Engineer: The target is a DUF3800 domain-containing protein, or possibly one domain of it: MRVSIDDAGLGHVLGGGFIGLADEDVAGHTYLGEIPVECFKEDTFGKKLYLDRAWEIVSMGVKALGVSKSDVIYCCSGYVLDRARDELTKLGFNVKVESHAERQAHFLVEGALMDYLQGIGAPVAQLLPEGSNRARARNFRTLLKWAYADPNRMKYVNTGWNYFQRSRRA

The starting minibinder is: DDEDEITEEDIRSVYSYFFRRAYKLLAKYIRSEERARSSGGRRPFRSREDRETFLRQLKYVLNRFLEFYRYVVKEEAKR

Here is the predicted structure of the unmutated complex.
């Protein structure tokens, strides 16, 4: 089996994160978990609880997909997966770290994040694929403007992220 | 806010991204179907849940493509 692992949401203004595992060769053979936004608030983010939650999701996904130690795991280099990569390596799994790969798990978690954003009423139709700094910055401004337009939307904001900490102190 | 305007490069980037994504999903399905036929007719999906997950992924890609198109047409009409 060839399996990809990826994350979405951590550089994003709204919501928590998503961790996904996908069989590269068998259609629909996937596992998806959410890191709740509560892990990304100003009083929890510094505790890095998202590392533990990401590992929990990956470990459950490895079991659910039946990943063996002879299988290849293509894992994203994203820092939210730092513990998961370490734990898989310690357990003897064949982990290959990749950056910017458009594997099956990449599409899985991106879709999950967009489904989440659509479900809370965010302006998903306006968002660009985040293949450039310009696209990322435009998406950030679009979502931030939406979030600040209604104080009830602040519950979705990941206020522990460094941008919000600097903005708050300024 | 000119830096927030949709450019022609943005449009090409969106279409290229969603086309690649749809192609990769469908190519994976076609490989799964071919493997199943070669193995004496096993199904390309392990379960109904896996099939539904794949269909949701494909539907998401197509809907996002359509929703972006509608947004661009609306924004062009404001010019």
């Amino acid at each position: 089996m060839r399996v990809s692992i990826d994350d979405a949401g951590l550089g994003h203004v709204l919501g928590g994160g998503f961790i996904g595992l996908a069989d590269e060769d068998v259609a629909g053979h996937t596992y998806l978990g959410e890191i709740p936004v509560e892990c990304f608030k100003e009083d929890t983010f510094g505790k890095k609880l998202y590392l533990d939650r990401a590992w929990e999701i990956v470990s459950m996904g490895v079991k659910a997909l039946g990943v063996s130690k002879s299988d290849v795991i293509y894992c994203c280099s994203g820092y939210v997966l730092d513990r998961a990569r370490d734990e898989l390596t310690k357990l003897g799994f064949n982990v290959k770290v990749e950056s910017h790969a458009e594997r099956q798990a990449h599409f899985l978690v991106e879709g999950a994040l967009m489904d989440y954003l659509q479900g809370i009423g965010a302006p998903v139709a306006q968002l660009l694929p985040e293949g450039s700094n310009r696209a990322r910055a435009r998406n950030f401004r679009t979502l931030l403007k939406w979030a600040y337009a209604d104080p009830n939307r602040m519950k979705y904001v990941n206020t522990g992220w460094n941008y919000f900490q600097r903005s708050r102190r300024a | 806010d000119d830096e927030d305007e949709i450019t022609e490069e943005d449009i090409r980037s969106v279409y290229s991204y969603f086309f690649r994504r749809a192609y990769k999903l469908l190519a994976k399905y076609i490989r799964s179907e071919e493997r199943a036929r070669s193995s004496g007719g096993r199904r390309p999906f392990r379960s109904r849940e896996d099939r539904e997950t794949f269909l949701r992924q494909l539907k998401y890609v197509l809907n996002r493509f359509l929703e972006f198109y509608r947004y661009v047409v609306k924004e062009e009409a404001k010019r």

How does it sit?

Analyst: Every structure and outcome here is a computed prediction, with no assay behind it. The binder's acidic N-terminal loop meets target Arg134, Arg138 and Arg141. Its first helix runs past target Pro129 and Phe107 to the loop from Glu24 to His29. Its connecting loop and second helix also touch that target loop, and the helix continues past target Met114 to Gln126.

Engineer: The first round is E5I/F45V. Binder Glu5 makes a backbone hydrogen bond to target Arg134, and binder Phe45 rests on target Ala27. If I drop this variant, do I miss a better binder?

Analyst: No, drop it; predicted binding declines. Ile5 keeps the backbone bond, but Val45 has no steady contact. Valine may be too short, though the edits aren't separated.

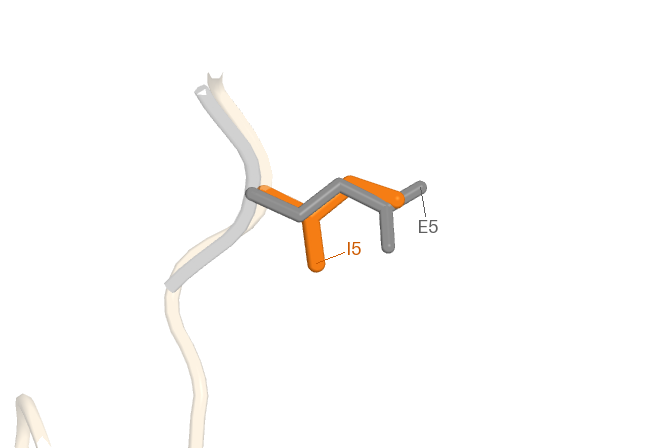
E5I, with no target residue near enough to draw; close-ups show old side chains in gray, new ones in orange and target residues in blue. In every panel, a dashed line is a polar contact in that particular model; the text goes by what most predictions agree on, which may be fewer bonds.

Engineer: Is binding preserved with F45M alone, replacing that ring on target Ala27?

Analyst: No, it's predicted to fall. Met45 also makes no steady contact, so a flexible hydrophobic chain seems a poor substitute for the ring. The starting design remains the parent sequence.

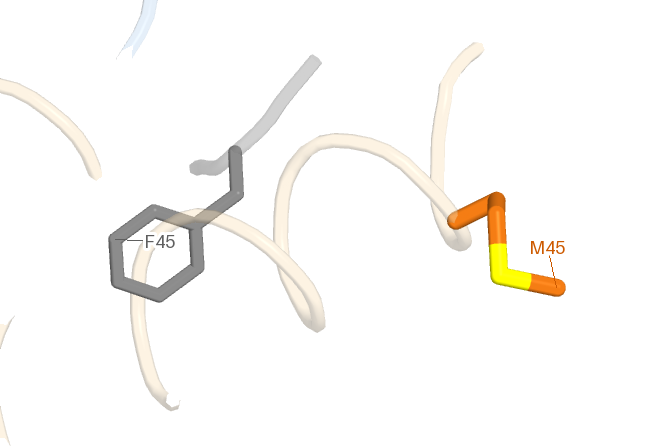
F45M, with the old binder laid onto the new pose and no target residue near enough to draw.

Engineer: Binder Phe54 grazes target Ala27 and Gly28. Binder Tyr71 lies against target Gln126 and hydrogen-bonds to Arg138. True or false: F54Y/Y71R weakens binding.

Analyst: True, the prediction is far weaker, with no reliable placement on the target. Arg71 might be repelled by target Arg138, but either edit could be responsible.

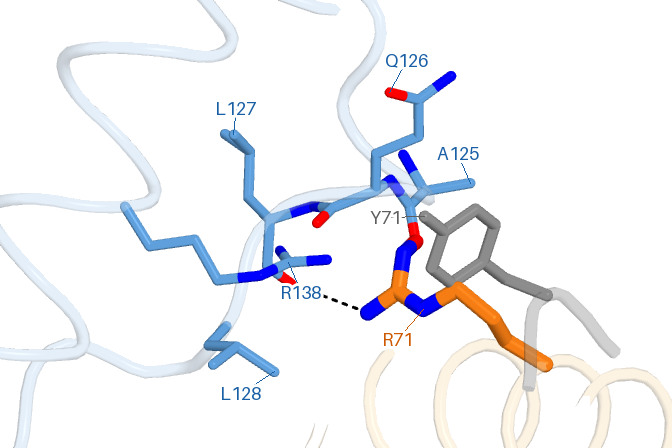
Y71R, with target Ala125 through Leu128 and Arg138.

Engineer: Would I regret ordering R21A/D50N? Binder Arg21 packs against target Phe107, bonds to its backbone and forms a salt bridge with Glu110. Binder Asp50 touches target Gly28.

Analyst: No, predicted binding improves, and this becomes the parent sequence. Ala21 still touches target Phe107, Asn50 reaches Gly28 and His29, and binder Tyr17 gains target His106. Removing a negative charge near an acidic loop may help, as may less bulk at Phe107, but neither edit is isolated.

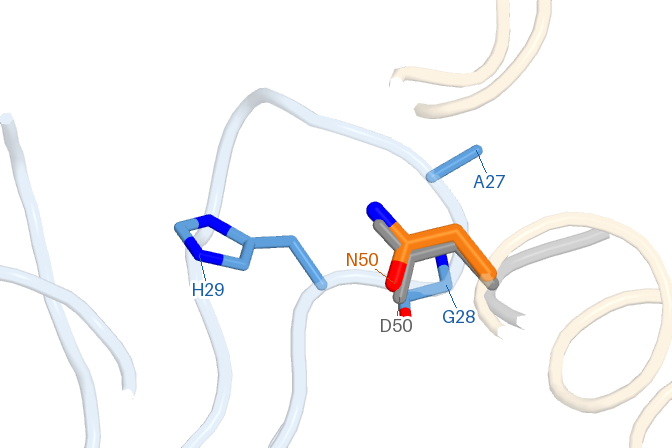
D50N, with target Ala27, Gly28 and His29.

Engineer: I'm tempted to skip T53N, where binder Thr53 sits against target Gly28. Would I miss a better binder?

Analyst: No, it's expected to bind about the same, so the parent sequence stays. Asn53 adds hydrogen bonds to the target's Gly28 backbone and Thr30, which may only repay the cost of displacing water.

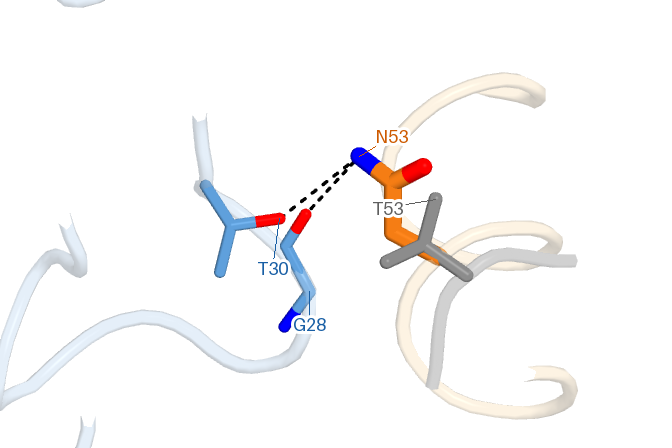
T53N, with target Gly28 and Thr30.

Engineer: Next is A21R/R31L/F54L/F68L. Binder Ala21 touches target Phe107. Binder Arg31, though near target Arg2, bonds to the Glu24 backbone and pairs with Asp25. Binder Phe54 rests on target Ala27, and binder Phe68 skims target Ala125 and Leu128. Is binding preserved?

Analyst: No, modelled binding is reduced. Arg21 regains its salt bridge, Leu54 keeps target Ala27, and Leu68 packs against target Leu128 and Pro129. However, Leu31 has no steady contact, and binder Tyr17 loses target His106 and Phe107. Those losses plausibly outweigh the gains, though no single edit can be blamed.

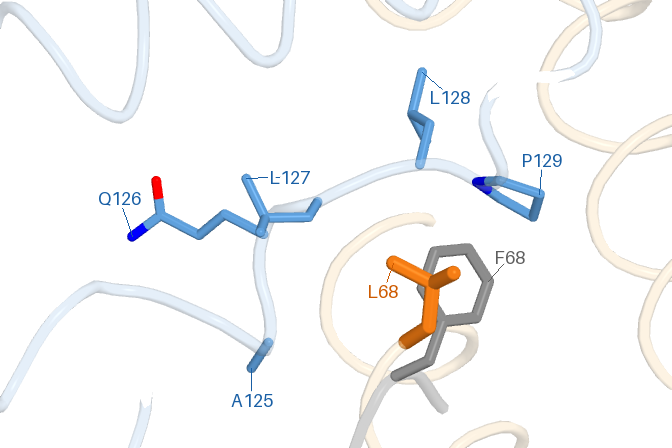
F68L, with target Ala125 through Pro129.

Engineer: Binder Glu3 forms a salt bridge with target Arg141. True or false: E3D makes a weaker binder.

Analyst: False; predicted binding barely shifts, and the parent sequence keeps Glu3. The shorter Asp3 only brushes target Arg134 and Arg141, suggesting that this bridge contributes little.

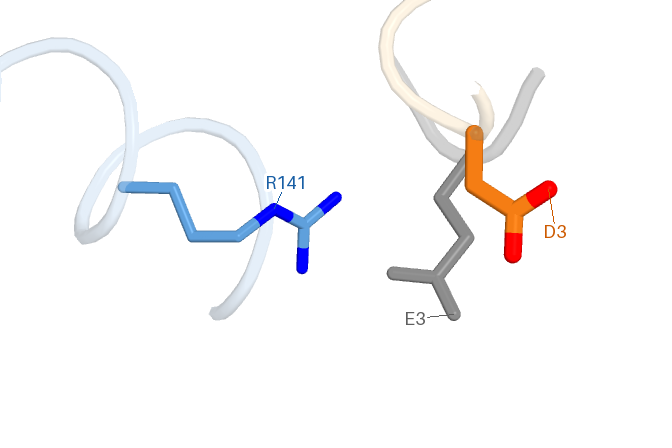
E3D, with target Arg141.

Engineer: Binder Lys28 bonds to the target's Asp23 backbone and lies along Glu24 through Ala27 and Gln104. Binder Tyr29 and Gln57 graze target Ala27 and Leu108, respectively, and binder Tyr71 hydrogen-bonds and packs with target Gln126. Would I regret K28F/Y29L/Q57D/Y71H?

Analyst: Probably; predicted binding gets much worse, and no pose is trustworthy. Phe28 cannot donate a side-chain hydrogen bond, which may matter. Tyr71 is also replaced again, but never alone, so the cause stays open.

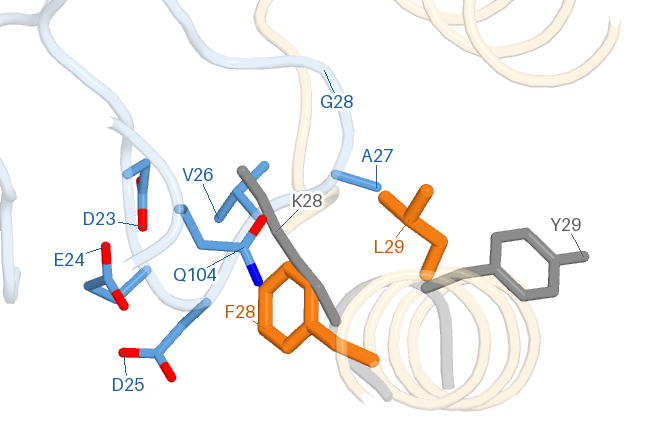
K28F/Y29L laid onto the earlier design's pose, with target Asp23 through Gly28 and Gln104.

Engineer: Would dropping Q57L cost me a better binder? Binder Gln57 hardly reaches target Leu108.

Analyst: No, the prediction is about level, so it isn't carried forward. Leu57 packs against target Phe107 and Leu108, but binder Lys24 and Lys28 lose hydrogen bonds, perhaps offsetting the hydrophobic gain.

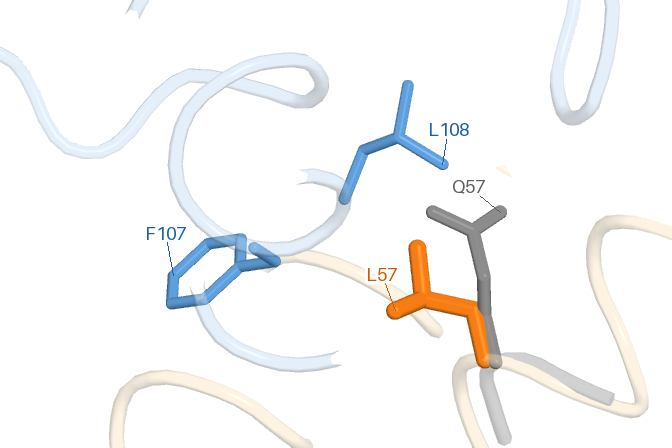
Q57L, with target Phe107 and Leu108.

Engineer: K28N replaces the binder lysine that bonds to target Asp23 and stretches along the neighbouring loop and Gln104. Is binding preserved?

Analyst: Preserved and improved, as modelled, giving a new parent sequence. Asn28 bonds to the backbones of both target Asp23 and Glu24 while still touching Ala27 and Gln104. A short amide seems to fit this backbone better than a long, flexible lysine.

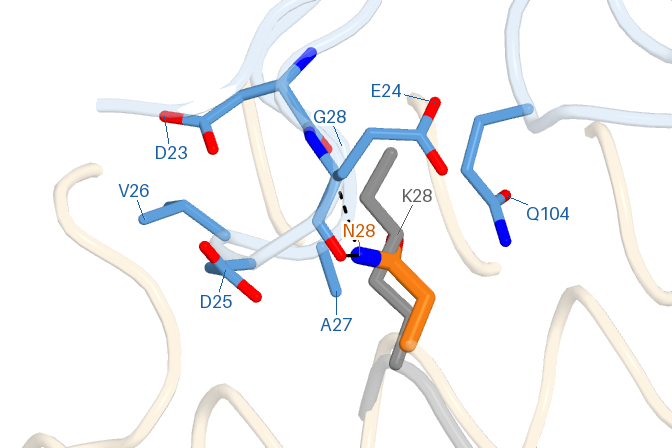
K28N, with target Asp23 through Gly28 and Gln104.

Engineer: Binder Glu5 bonds through its backbone to target Arg134, and binder Val14 touches target Pro129. Binder Lys24 has a backbone bond to target Gln104 and leans on Phe107, while binder Thr53 meets target Gly28. True or false: E5A/V14A/K24S/T53N weakens binding.

Analyst: False, it's predicted to be stronger, and all these edits enter the parent sequence. Ala5, Ala14 and Ser24 keep the old contacts, Ser24 adds a side-chain bond to target Gln104, and Asn53 bonds to target Gly28 and Thr30. Binder Phe18 and Tyr29 now pack against target Pro129 and Ala27, respectively. Smaller side chains may let the helix settle closer. T53N alone was neutral earlier, and the others aren't isolated.

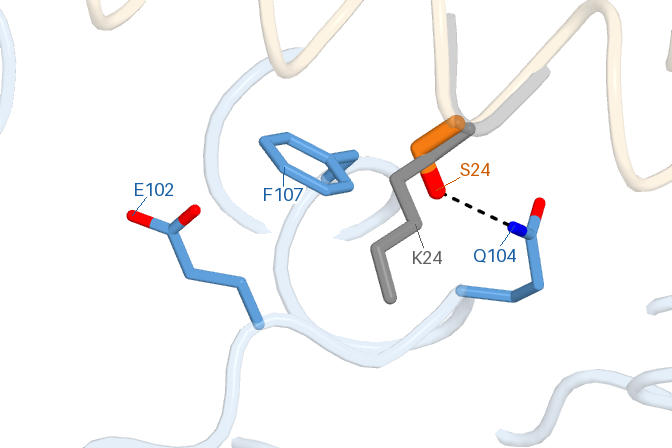
K24S, with target Glu102, Gln104 and Phe107.

Engineer: Binder Tyr17 hydrogen-bonds to target His106 and packs against Phe107 and Pro129. Is Y17K something I'd regret?

Analyst: Not really; expected binding is about unchanged, and Tyr17 stays. Lys17 keeps those partners and adds salt bridges to target Glu102 and Glu110, plus a bond to the Glu130 backbone. The cost of stripping water from the charges may cancel that gain.

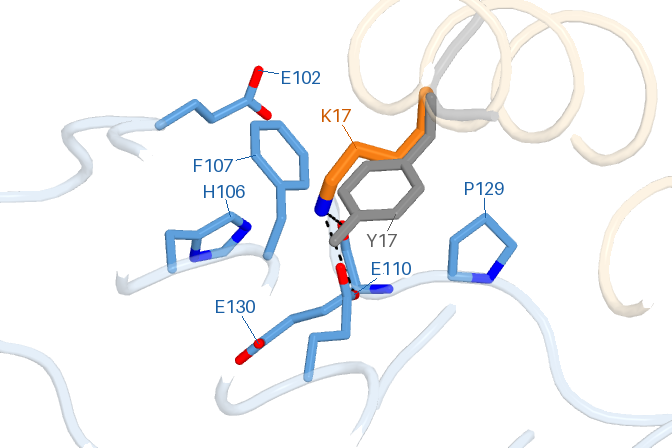
Y17K, with target Glu102, His106, Phe107, Glu110, Pro129 and Glu130.

Engineer: Binder Phe45 still rests on target Ala27, and binder Glu67 skims target Ala125. Would I miss a better binder by dropping F45I/E67P?

Analyst: No, drop it; computed binding falls. Ile45 loses steady contact, as valine and methionine did. Pro67 still only skims the target and could distort the second helix, so both edits are suspects.

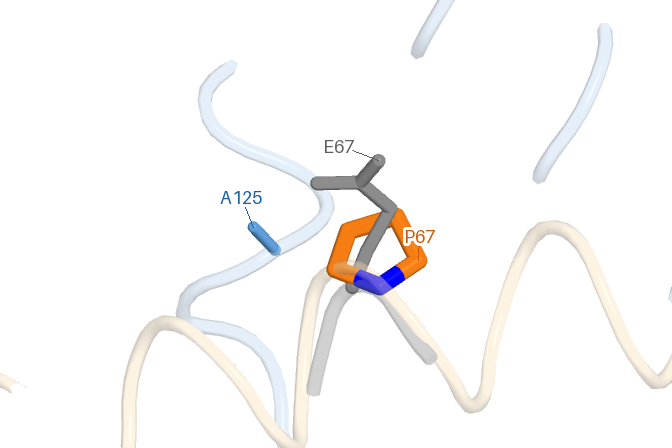
E67P, with target Ala125.

Engineer: Binder Asp4 pairs with target Arg141 and makes a backbone bond to Arg138. Binder Tyr17 bonds to target His106 and touches Phe107 and Pro129. Binder Arg31 and Arg35 both form salt bridges with target Asp25. Does D4I/Y17F/R31N/R35N preserve binding?

Analyst: No, it's predicted to drop. Ile4 keeps the backbone bond and packs among the target arginines, but loses its salt bridge. Phe17 keeps its packing without the hydrogen bond. Asn31 scarcely reaches target Asp25, while Asn35 bonds to its backbone. Lost charge pairing is a plausible cause, but the blame can't be divided.

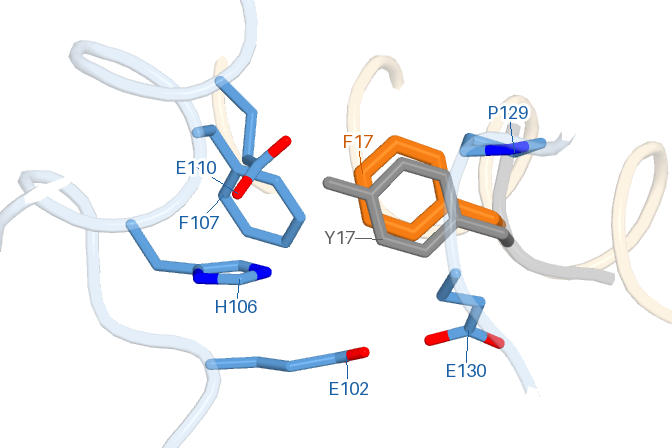
Y17F, with target Glu102, His106, Phe107, Glu110, Pro129 and Glu130.

Engineer: Binder Ala5 has that backbone bond to target Arg134. True or false: A5S weakens binding.

Analyst: False; the prediction hardly moves, and Ala5 stays. Ser5 only brushes target Arg134 and Arg138, and binder Glu3 loses its salt bridge, so this stretch appears forgiving.

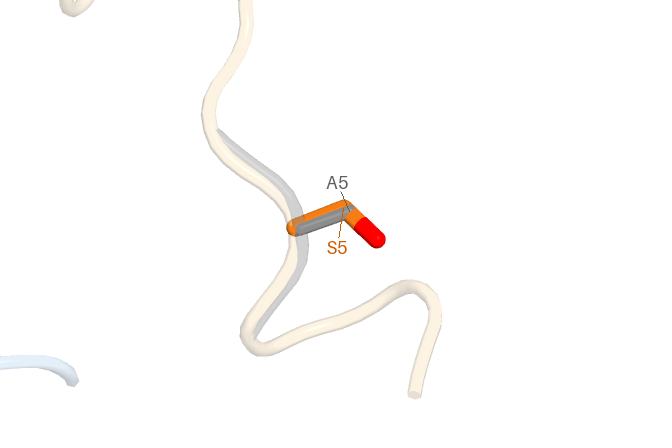
A5S, with no target residue near enough to draw.

Engineer: Would I regret F18L? Binder Phe18 packs against target Pro129.

Analyst: Not really; modelled binding is about the same, so the parent sequence stands. Leu18 touches the same proline, suggesting that the contact doesn't need a ring.

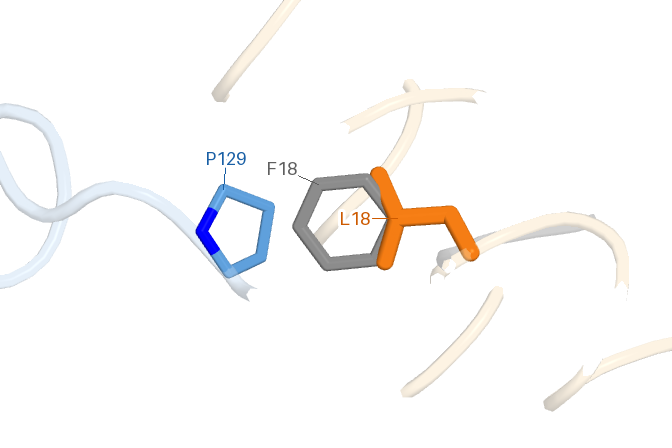
F18L, with target Pro129.

Engineer: Which design comes out best?

Analyst: The one carrying E5A/V14A/R21A/K24S/K28N/D50N/T53N. It has a confidently modelled interface and is predicted to bind far better than the start: DDEDAITEEDIRSAYSYFFRAAYSLLANYIRSEERARSSGGRRPFRSRENRENFLRQLKYVLNRFLEFYRYVVKEEAKR

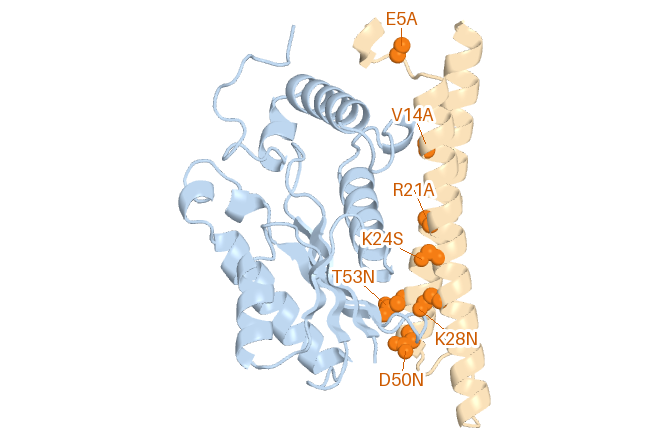
The final complex, with the target pale blue, the binder pale orange and side chains that differ from the start as orange spheres.

Engineer: What does this target want from a binder?

Analyst: The predictions favor a close fit to target Asp23 through Thr30. The clearest single-edit evidence supports a short amide at binder position 28, bonding to the target backbone, and phenylalanine at 45, against target Ala27.

From combined edits, they more tentatively favor small residues at binder 14, 21 and 24, facing target Pro129, Phe107 and Gln104, and asparagine at 50. They also lean toward keeping binder Arg31 and Arg35 by target Asp25, Asp4 by target Arg141, and Tyr71 by target Gln126 and Arg138. Binder positions 3, 5, 17, 18, 53 and 57 each tolerate a substitution.

Avoid aliphatic replacements for binder Phe45, and be wary of proline within a helix or stripping several charge pairs together. Extra contacts alone often leave predicted binding unchanged.